The target is a sensory rhodopsin transducer from Cytophagales, or possibly one domain of it, and the binder is a minibinder of 88 residues.

Target sequence: MMHGKTIWSFSAGRIPLNSHGPEPMFTSHDKISILNMTNRDADIAISIFYEDDREMDVKSIVVKSERLRKIRFNDLINPLPIPLDTPFSFVLVSSVPVIVQFSRVITAQRELAGIVVTPYYHPHE

Starting binder: GGPIKKYKLNPESPAQGVKSAEISGDKVKIPLEGSKRKYLLSKDPSAENILKDKTIEELASDKIRVVLLWERKSSGDLYRIAMILTKQ

Structure prediction before any mutation:
Amino acid sequence: MMHGKTIWSFSAGRIPLNSHGPEPMFTSHDKISILNMTNRDADIAISIFYEDDREMDVKSIVVKSERLRKIRFNDLINPLPIPLDTPFSFVLVSSVPVIVQFSRVITAQRELAGIVVTPYYHPHE
Amino acid sequence: GGPIKKYKLNPESPAQGVKSAEISGDKVKIPLEGSKRKYLLSKDPSAENILKDKTIEELASDKIRVVLLWERKSSGDLYRIAMILTKQ
Repeated sequence: MMHGKTIWSFSAGRIPLNSHGPEPMFTSHDKISILNMTNRDADIAISIFYEDDREMDVKSIVVKSERLRKIRFNDLINPLPIPLDTPFSFVLVSSVPVIVQFSRVITAQRELAGIVVTPYYHPHE
Repeated sequence: GGPIKKYKLNPESPAQGVKSAEISGDKVKIPLEGSKRKYLLSKDPSAENILKDKTIEELASDKIRVVLLWERKSSGDLYRIAMILTKQ
């Protein structure tokens, strides 16, 4: 049985504004974790959409065959960085099936807060 | 001013989107790909981005921590990059 999907989306991105504690380990962040279980590299395009009329942004990444890759949206600076405390959504398109989780960690106060969710995936036909 | 020091991303850093940086005195350059603007600059008061905060801390003889916070003039948007770098 093939595990994973080639198209994923998430509508609730927002990189937290404030961080507390030693960075980068304690930097508040939005993150995706991508598992490529296939024997081929995953070429991935992540389109970023905003609430306002600013230009849509497309990120390109690779997840090697049979590997996990974790990437903070904070660190997806190419071609343009994503601003803090700004709602965004994403659509992720992969050349091979992958499994995706989204997480957010907030360190703005001494108490840590975090969530992990599975984005919406698009079934194949 | 000052000699240019070249760094690469330290494997301990969770900041996987940044590959390298150049530091000369007070200035930090982070190369950008796929953009007309080739570098993310830490200090450029006449340009689109305004540096709000910068931390450069030595962790070891060849390893530093860098945290940059800047604001885009036209929108007031804030950006933060935090990383651990190894001297090349």

The site consists mostly of loops. The target stretch from Ile77 to Leu84 offers aliphatic side chains, proline rings and exposed backbone, and charged groups lie nearby at Glu23 and Arg54. The starting binder meets this surface with its sixth and seventh strands and two loops.

Both the structures and the gains or losses in binding come from a computer model, not from measurement. Each mutant is made from the best design so far, the incumbent, and compared with it. Changes are always in the binder.

## Mutant 1: L78E/R80Y

Both positions lie in the binder's seventh strand. Leu78 pairs its backbone with that of target Leu84, while Arg80 rests against the same leucine and forms a salt bridge with target Glu23. The mutant scores far below the starting design, and the model cannot place it reliably. Removing a positive charge and adding a negative one may be costly near Glu23, though the two effects cannot be separated.

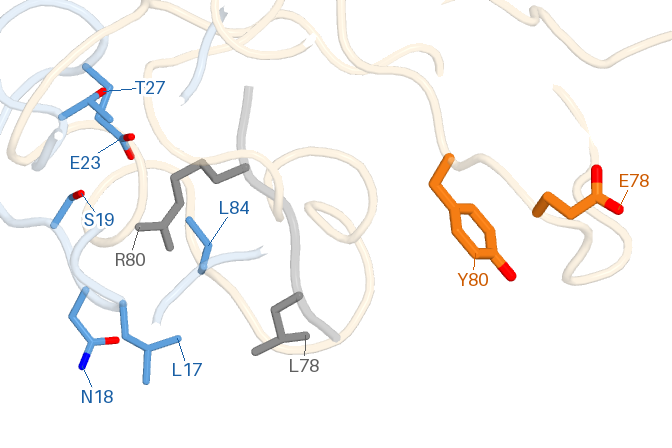
L78E/R80Y overlaid on the earlier pose near target Leu17, Glu23 and Leu84, with old side chains gray, new ones orange and target residues blue. These views use one predicted model apiece and draw its polar contacts as dashes; only those that persist from model to model count as bonds in the text.

## Mutant 2: P14K/L78R

Pro14, in a binder loop, touches target Pro24, Met25 and Arg72, and Leu78 makes the backbone bond to target Leu84. The calculation strongly disfavors the pair and finds no dependable binding mode. Two nonpolar side chains have become long, charged ones, perhaps at the expense of packing.

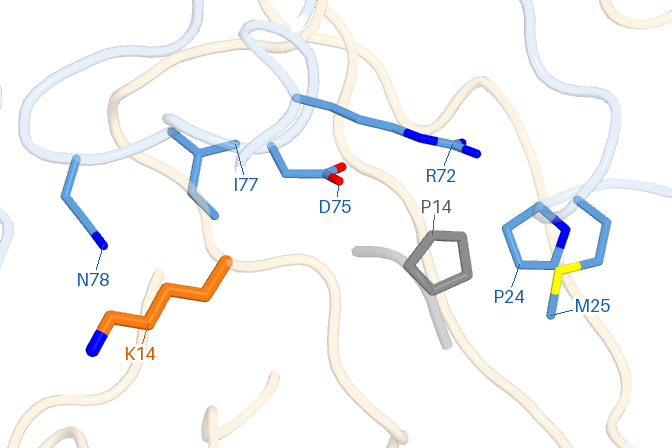
P14K overlaid on the earlier pose, with target Pro24, Met25 and Arg72.

## Mutant 3: L78F/Y79R

Leu78 is changed with its strand neighbor Tyr79, whose ring lies against target Pro81, Ile82 and Pro83. The predicted effect is large and negative, with no trustworthy complex. Arginine is probably a poor substitute for an aromatic ring on this nonpolar patch, and phenylalanine may not fit the space that leucine fills.

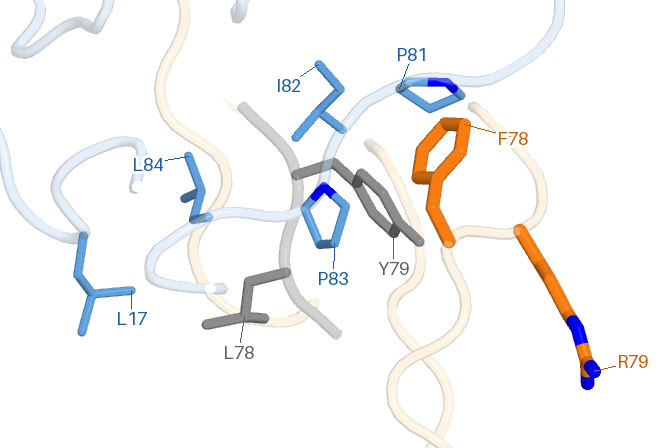
L78F/Y79R overlaid on the earlier pose beside target Pro81, Ile82, Pro83 and Leu84.

## Mutant 4: L40I/I81V

Leu40, in the binder's fourth strand, has no consistent contact with the target. Ile81, in the seventh, leans on target Ile77. This mutant is superior by the score and becomes the incumbent.

Ile40 stays out of the interface, and Val81, a carbon shorter, still reaches target Ile77. Binder Pro14 leaves target Pro24 and Arg72 to join binder Ala15 against target Asp75. The backbone of binder Gly17 gains a hydrogen bond to target Asn78, while binder Leu32 loses target Ile77. The smaller valine may let the loop settle differently, but Ile40 could also contribute from within the fold.

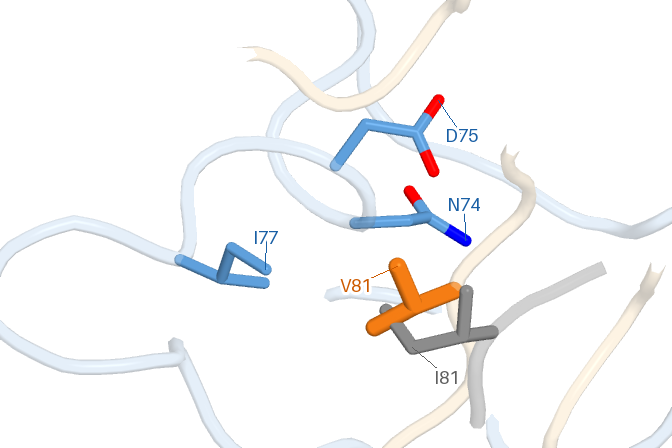
I81V with target Asn74, Asp75 and Ile77.

## Mutant 5: E33I/V67I

The binder's loop residue Glu33 hydrogen-bonds through its backbone to target Asn78. Val67, in the sixth strand, now touches target Glu23 and Pro24. The mutant falls far below the incumbent in score, and its placement is uncertain. Isoleucine may crowd the space at 67 or alter the loop at 33.

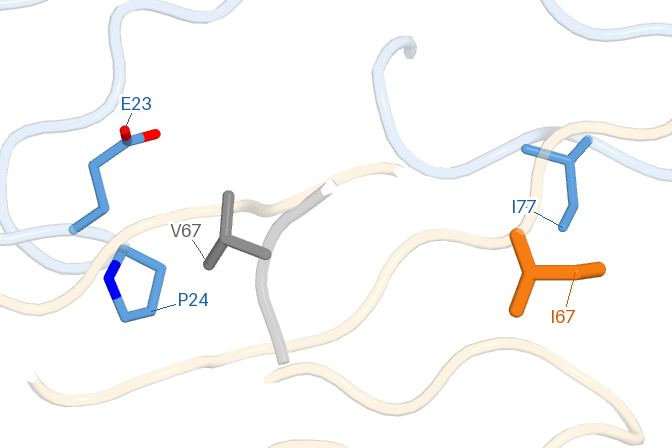
V67I overlaid on the earlier pose near target Glu23 and Pro24.

## Mutant 6: P14L/V67L

Binder Pro14 sits against target Asp75, and binder Val67 against target Glu23 and Pro24. With leucine at both positions, the design is markedly inferior by the score and has no reliable docking. Preserving nonpolar character is not enough here. Proline's restraint on the loop or valine's compact shape may be what matters.

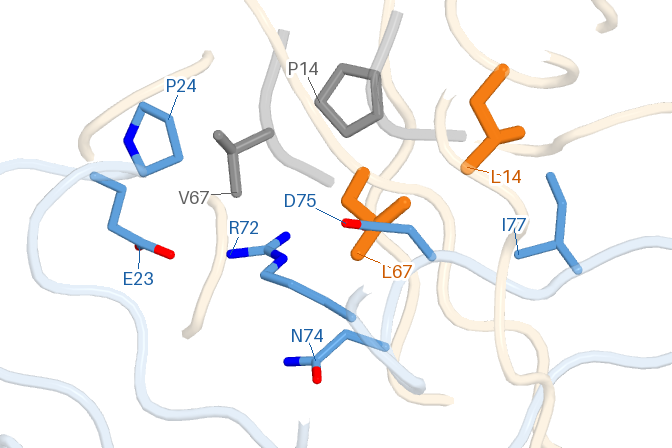
P14L/V67L overlaid on the earlier pose, with target Glu23, Pro24 and Asp75.

## Mutant 7: G17M/R65H

Gly17 supplies a backbone hydrogen bond from its binder loop to target Asn78, and Arg65, in the sixth strand, rests on target Pro24. The calculation disfavors this mutant by a wide margin and leaves its position unresolved. Glycine permits close approaches and backbone angles that other residues resist, which could explain the result, although histidine may share the blame.

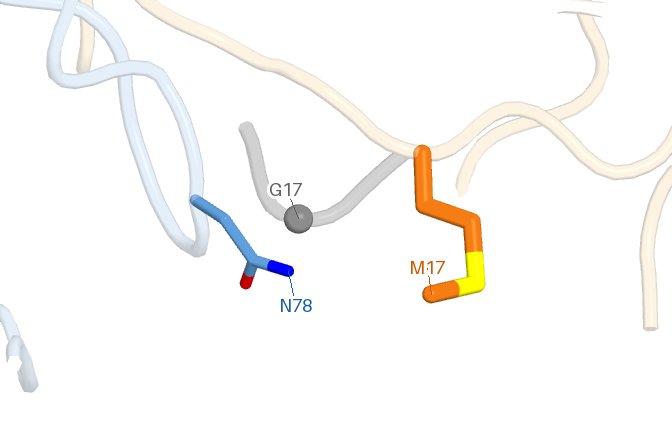
G17M overlaid on the earlier pose next to target Asn78.

## Mutant 8: V18A/V81L

The binder's loop residue Val18 only grazes target Ile77, while Val81 sits firmly against it. The predicted effect is strongly negative, and no convincing complex emerges. Leucine restores bulk at 81 and lacks the branching near the backbone that suits a strand. Alanine might also leave a gap under the loop.

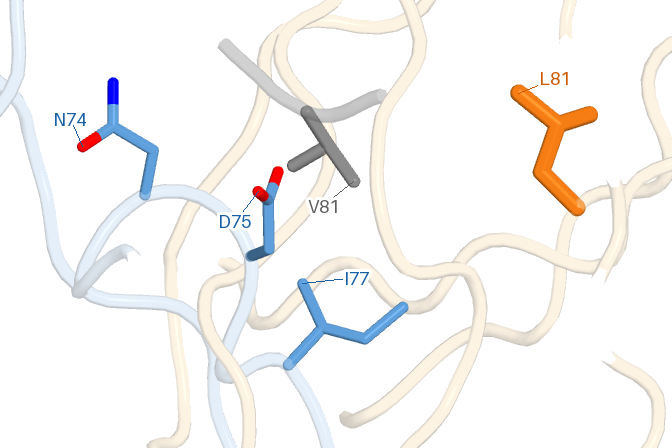
V81L overlaid on the earlier pose, with target Asn74, Asp75 and Ile77.

## Mutant 9: P14I/E33K

These changes affect two binder loops, where Pro14 contacts target Asp75 and the Glu33 backbone bonds to target Asn78. The mutant scores well below the incumbent, a large loss, and cannot be docked with confidence. Lysine can make the same backbone bond in principle, so loop shape or the reversed charge may be responsible.

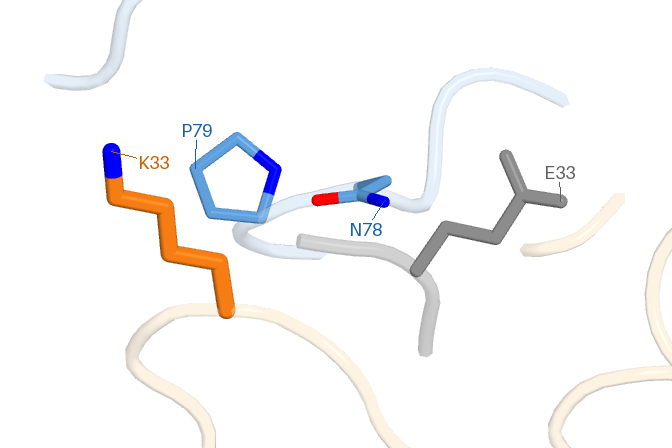
E33K overlaid on the earlier pose near target Asn78 and Pro79.

## Mutant 10: S61D/S75T

Ser61 and Ser75 lie in binder loops, and neither has a lasting contact with the target. The calculation favors the mutant, which becomes the incumbent and retains L40I/I81V.

Neither new side chain engages the target steadily. Elsewhere, binder Arg37 trades a hydrogen bond to the backbone of target Pro79 for a salt bridge with target Glu55. Binder Ala82 gains contact with target Glu23, and binder Arg65 and Val67 leave target Pro24. The benefit appears indirect, and the contacts do not show how either change produces it.

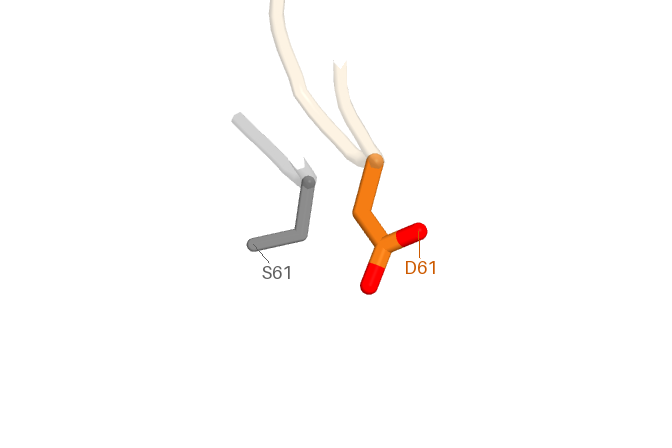
S61D, with no target residue close enough to be drawn.

## Mutant 11: P31S/E33P

Pro31, in the binder's third strand, makes no regular target contact, whereas Glu33 has the backbone bond to target Asn78. The mutant is inferior by the score.

Ser31 remains out of contact, and Pro33 merely brushes target Asn78. Binder Gly17 loses its bond to that asparagine too, binder Tyr39 its bond to the backbone of target Ile77, and binder Arg37 its contact with target Pro79. Proline has no amide hydrogen and restricts the backbone, so moving it along the chain plausibly reshapes this region.

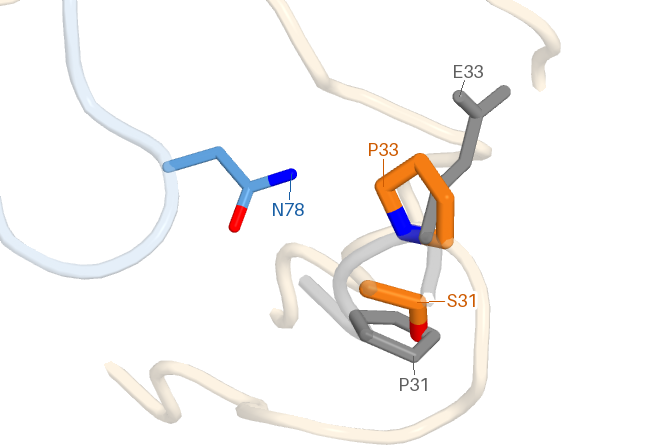
P31S/E33P with target Asn78.

## Mutant 12: G17S/Y79K

Binder Gly17 bonds to target Asn78, and binder Tyr79 covers target Pro81, Ile82 and Pro83. The mutant scores far below the incumbent.

Ser17 bonds instead to the backbone of target Asp75 and Ile77. Lys79 touches the same residues as tyrosine did, but binder Pro14 shifts back to target Pro24 and Arg72, and the bridge from binder Arg37 to target Glu55 disappears. As with arginine earlier, a flexible charged chain may cover the prolines less well than a ring. The displaced loop is another possible cause.

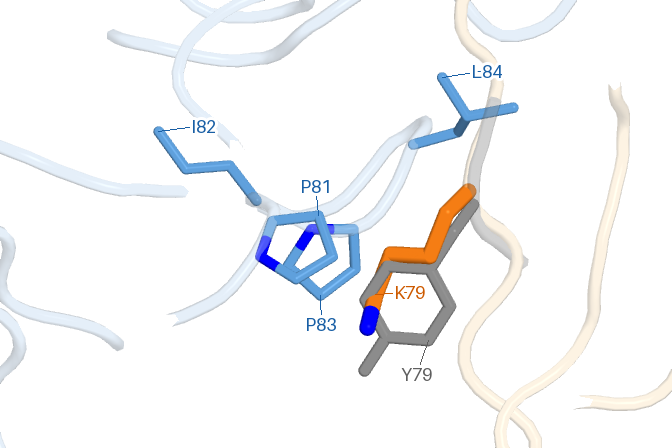
Y79K against target Pro81, Ile82 and Pro83.

## Mutant 13: L32Q/L78N

The binder's loop residue Leu32 now lies on target Asn78 and Pro79, and binder Leu78 pairs with target Leu84. Making both polar has a large negative predicted effect.

Gln32 hydrogen-bonds to the backbone of target Pro79, and binder Asn78 preserves the pairing. Binder Gln16 gains backbone bonds to target Asp75 and Ile77, but binder Gly17 loses its bond and binder Arg37 its salt bridge. New hydrogen bonds apparently fail to compensate for the lost interactions and nonpolar bulk.

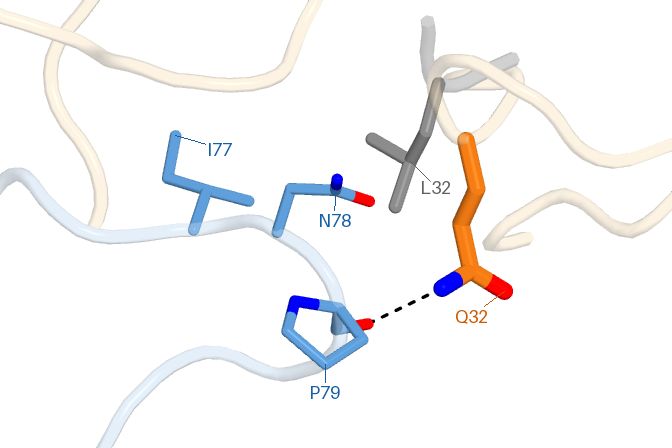
L32Q with target Ile77, Asn78 and Pro79.

## Mutant 14: L32T/Y39M

Alongside the contact of binder Leu32 with target Asn78 and Pro79, Tyr39 in the fourth strand hydrogen-bonds to the backbone of target Ile77 and Pro79 and presses on Ile77 and Pro81. The calculation disfavors the mutant.

Thr32 only skims the target loop, and Met39 keeps just the Pro81 contact. Binder Gln16 again gains backbone bonds as Gly17 and Arg37 lose their partners. Threonine is probably too short, and methionine has no hydroxyl to offer the exposed target backbone.

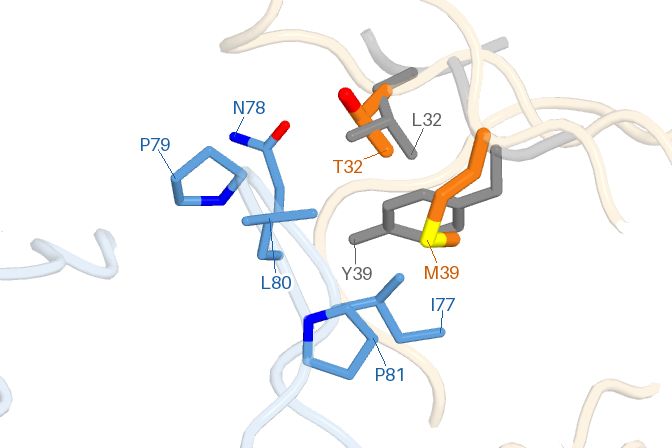
L32T/Y39M beside the target stretch from Ile77 to Pro81.

## Mutant 15: L32W/V81N

Binder Leu32 spans target Asn78 and Pro79, and binder Val81 meets target Ile77. By the score, the mutant is greatly inferior.

Trp32 keeps only the Asn78 contact. Asn81 still touches target Ile77 and adds a bond to the backbone of target Asn74, yet binder Gly17 and Tyr39 lose their bonds to target Asn78 and Ile77, respectively. A bulky ring at 32 or a polar group beside the isoleucine could disturb the fit.

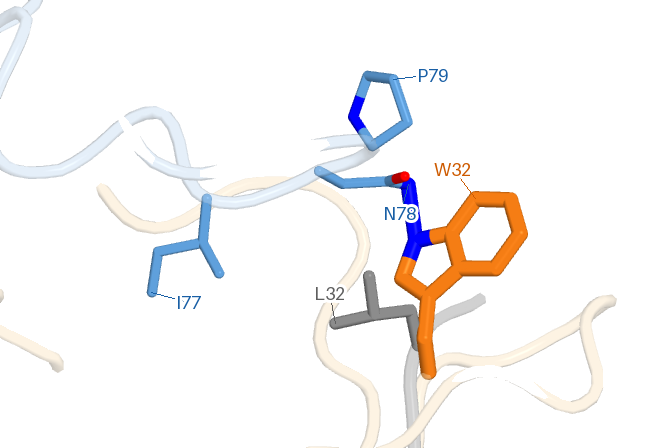
L32W with target Ile77, Asn78 and Pro79.

## Mutant 16: R37Y/R80N

Arg37, in a binder loop, bridges to target Glu55 and lies on target Pro79. Binder Arg80 bridges to target Glu23 and touches target Leu84. The predicted effect of replacing both is negative.

Tyr37 makes no steady contact, and Asn80 retains only Leu84. Binder Ala82 picks up a backbone bond to target Asp75, but both salt bridges are gone, which is the simplest explanation for the decline.

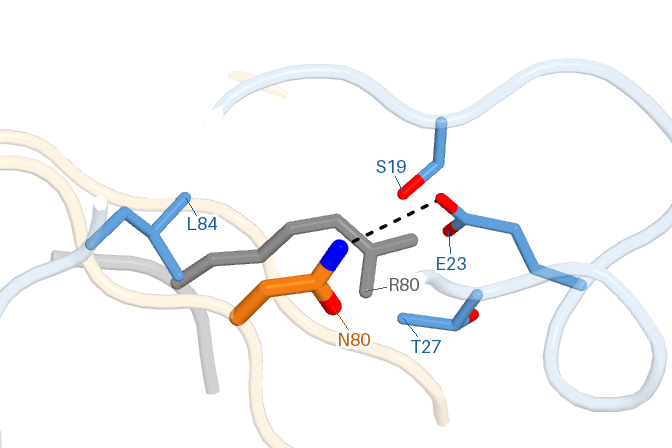
R80N with target Glu23 and Leu84.

## Mutant 17: P14F/E33K

Binder Pro14 touches target Asp75, and the backbone of binder Glu33 bonds to target Asn78. This mutant scores below the incumbent.

Phe14 reaches target Pro24 and Arg72 as well as Asp75, Lys33 keeps the backbone bond, and binder Arg37 adds one to the backbone of target Pro79. These contacts do not explain the loss. Mutant 9 also carries E33K and fares worse, but its different background prevents a clean comparison at 14.

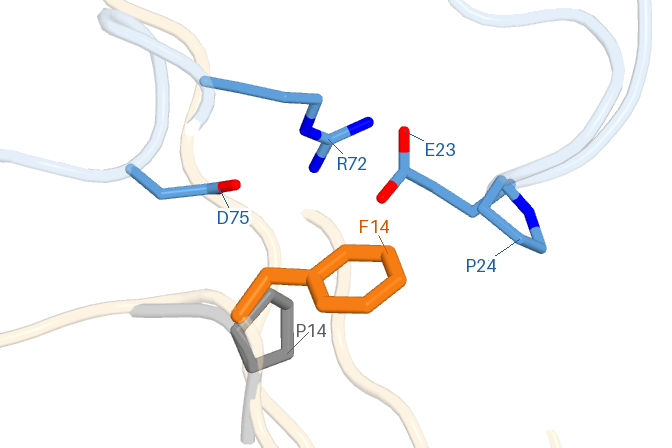
P14F with target Pro24, Arg72 and Asp75.

## Mutant 18: R37K/V81M

Binder Arg37 engages target Glu55 and Pro79, while binder Val81 rests on target Ile77. The mutant is disfavored by the calculation.

Lys37 holds neither partner despite its positive charge. Met81 still meets Ile77, and binder Gln16 gains contacts with target Asp75 and Leu76. Arginine's reach and broad guanidinium group may be needed at 37, though methionine's extra length at 81 could also count.

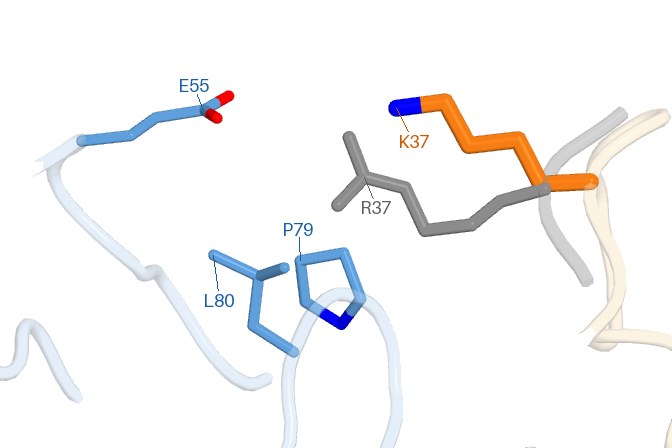
R37K near target Glu55 and Pro79.

## Mutant 19: R37A/W70A

Alanine replaces binder Arg37, the partner of target Glu55 and Pro79, and binder Trp70, which extends from the sixth strand onto target Pro81. The result is inferior by the score.

Neither alanine maintains a target contact. Binder Leu32 also loses target Pro79, and binder Tyr79 loses target Ile82 and Pro83. The large side chains may support their neighbors as well as touching the target themselves.

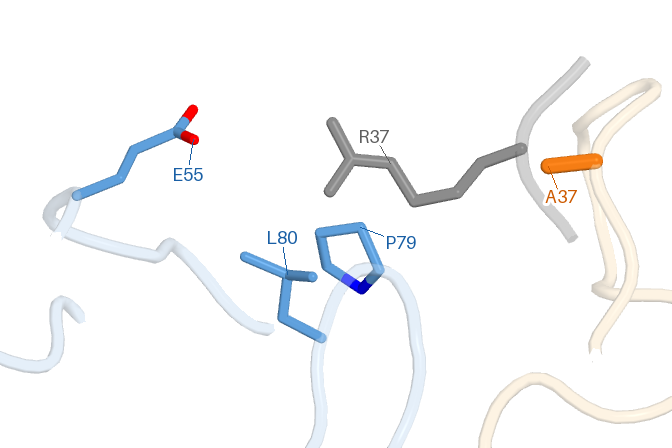
R37A near target Glu55 and Pro79.

## The final design

The best design is mutant 10, carrying L40I/S61D/S75T/I81V. It scores far above the start, and its interface is predicted with confidence.

Final binder: GGPIKKYKLNPESPAQGVKSAEISGDKVKIPLEGSKRKYILSKDPSAENILKDKTIEELADDKIRVVLLWERKSTGDLYRVAMILTKQ

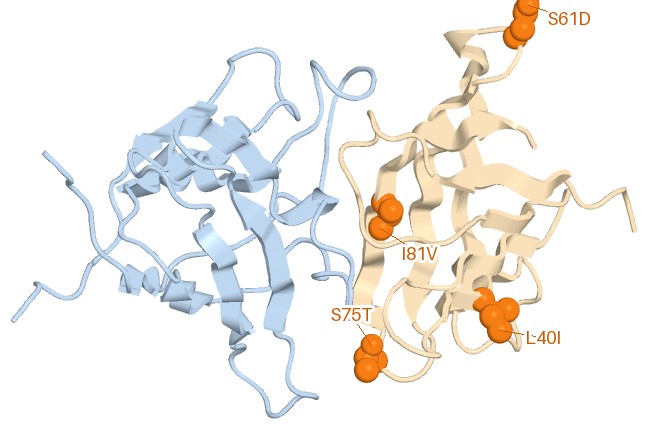
The final complex, with the target pale blue, the binder pale orange and side chains that differ from the start as orange spheres.

## What the target wants

Because every change comes paired with another, preferences at single positions remain inferences. The predictions favor nonpolar cover for the target's proline-rich loop: binder Leu32 on Pro79, Tyr39 and Trp70 on Pro81, Tyr79 across Pro81 to Pro83, and a compact Val81 on Ile77. The hydroxyl of binder Tyr39 can also satisfy exposed target backbone, while binder Leu78 pairs its backbone with target Leu84.

Around this patch, the modelled interface has arginines at binder 37 and 80 for target Glu55 and Glu23, and aspartate at binder 77 for target Arg54. The predictions also favor keeping binder Pro14 against target Asp75, Val67 against target Glu23, and Gly17 and Glu33 with their backbone bonds to target Asn78.

They argue against charged replacements at binder 78 and 79, larger or polar residues at 81, proline at 33, and substitutes for Leu32 or the bridging arginines. Added hydrogen bonds do not ensure a better predicted result, whereas modest changes away from the interface can accompany one.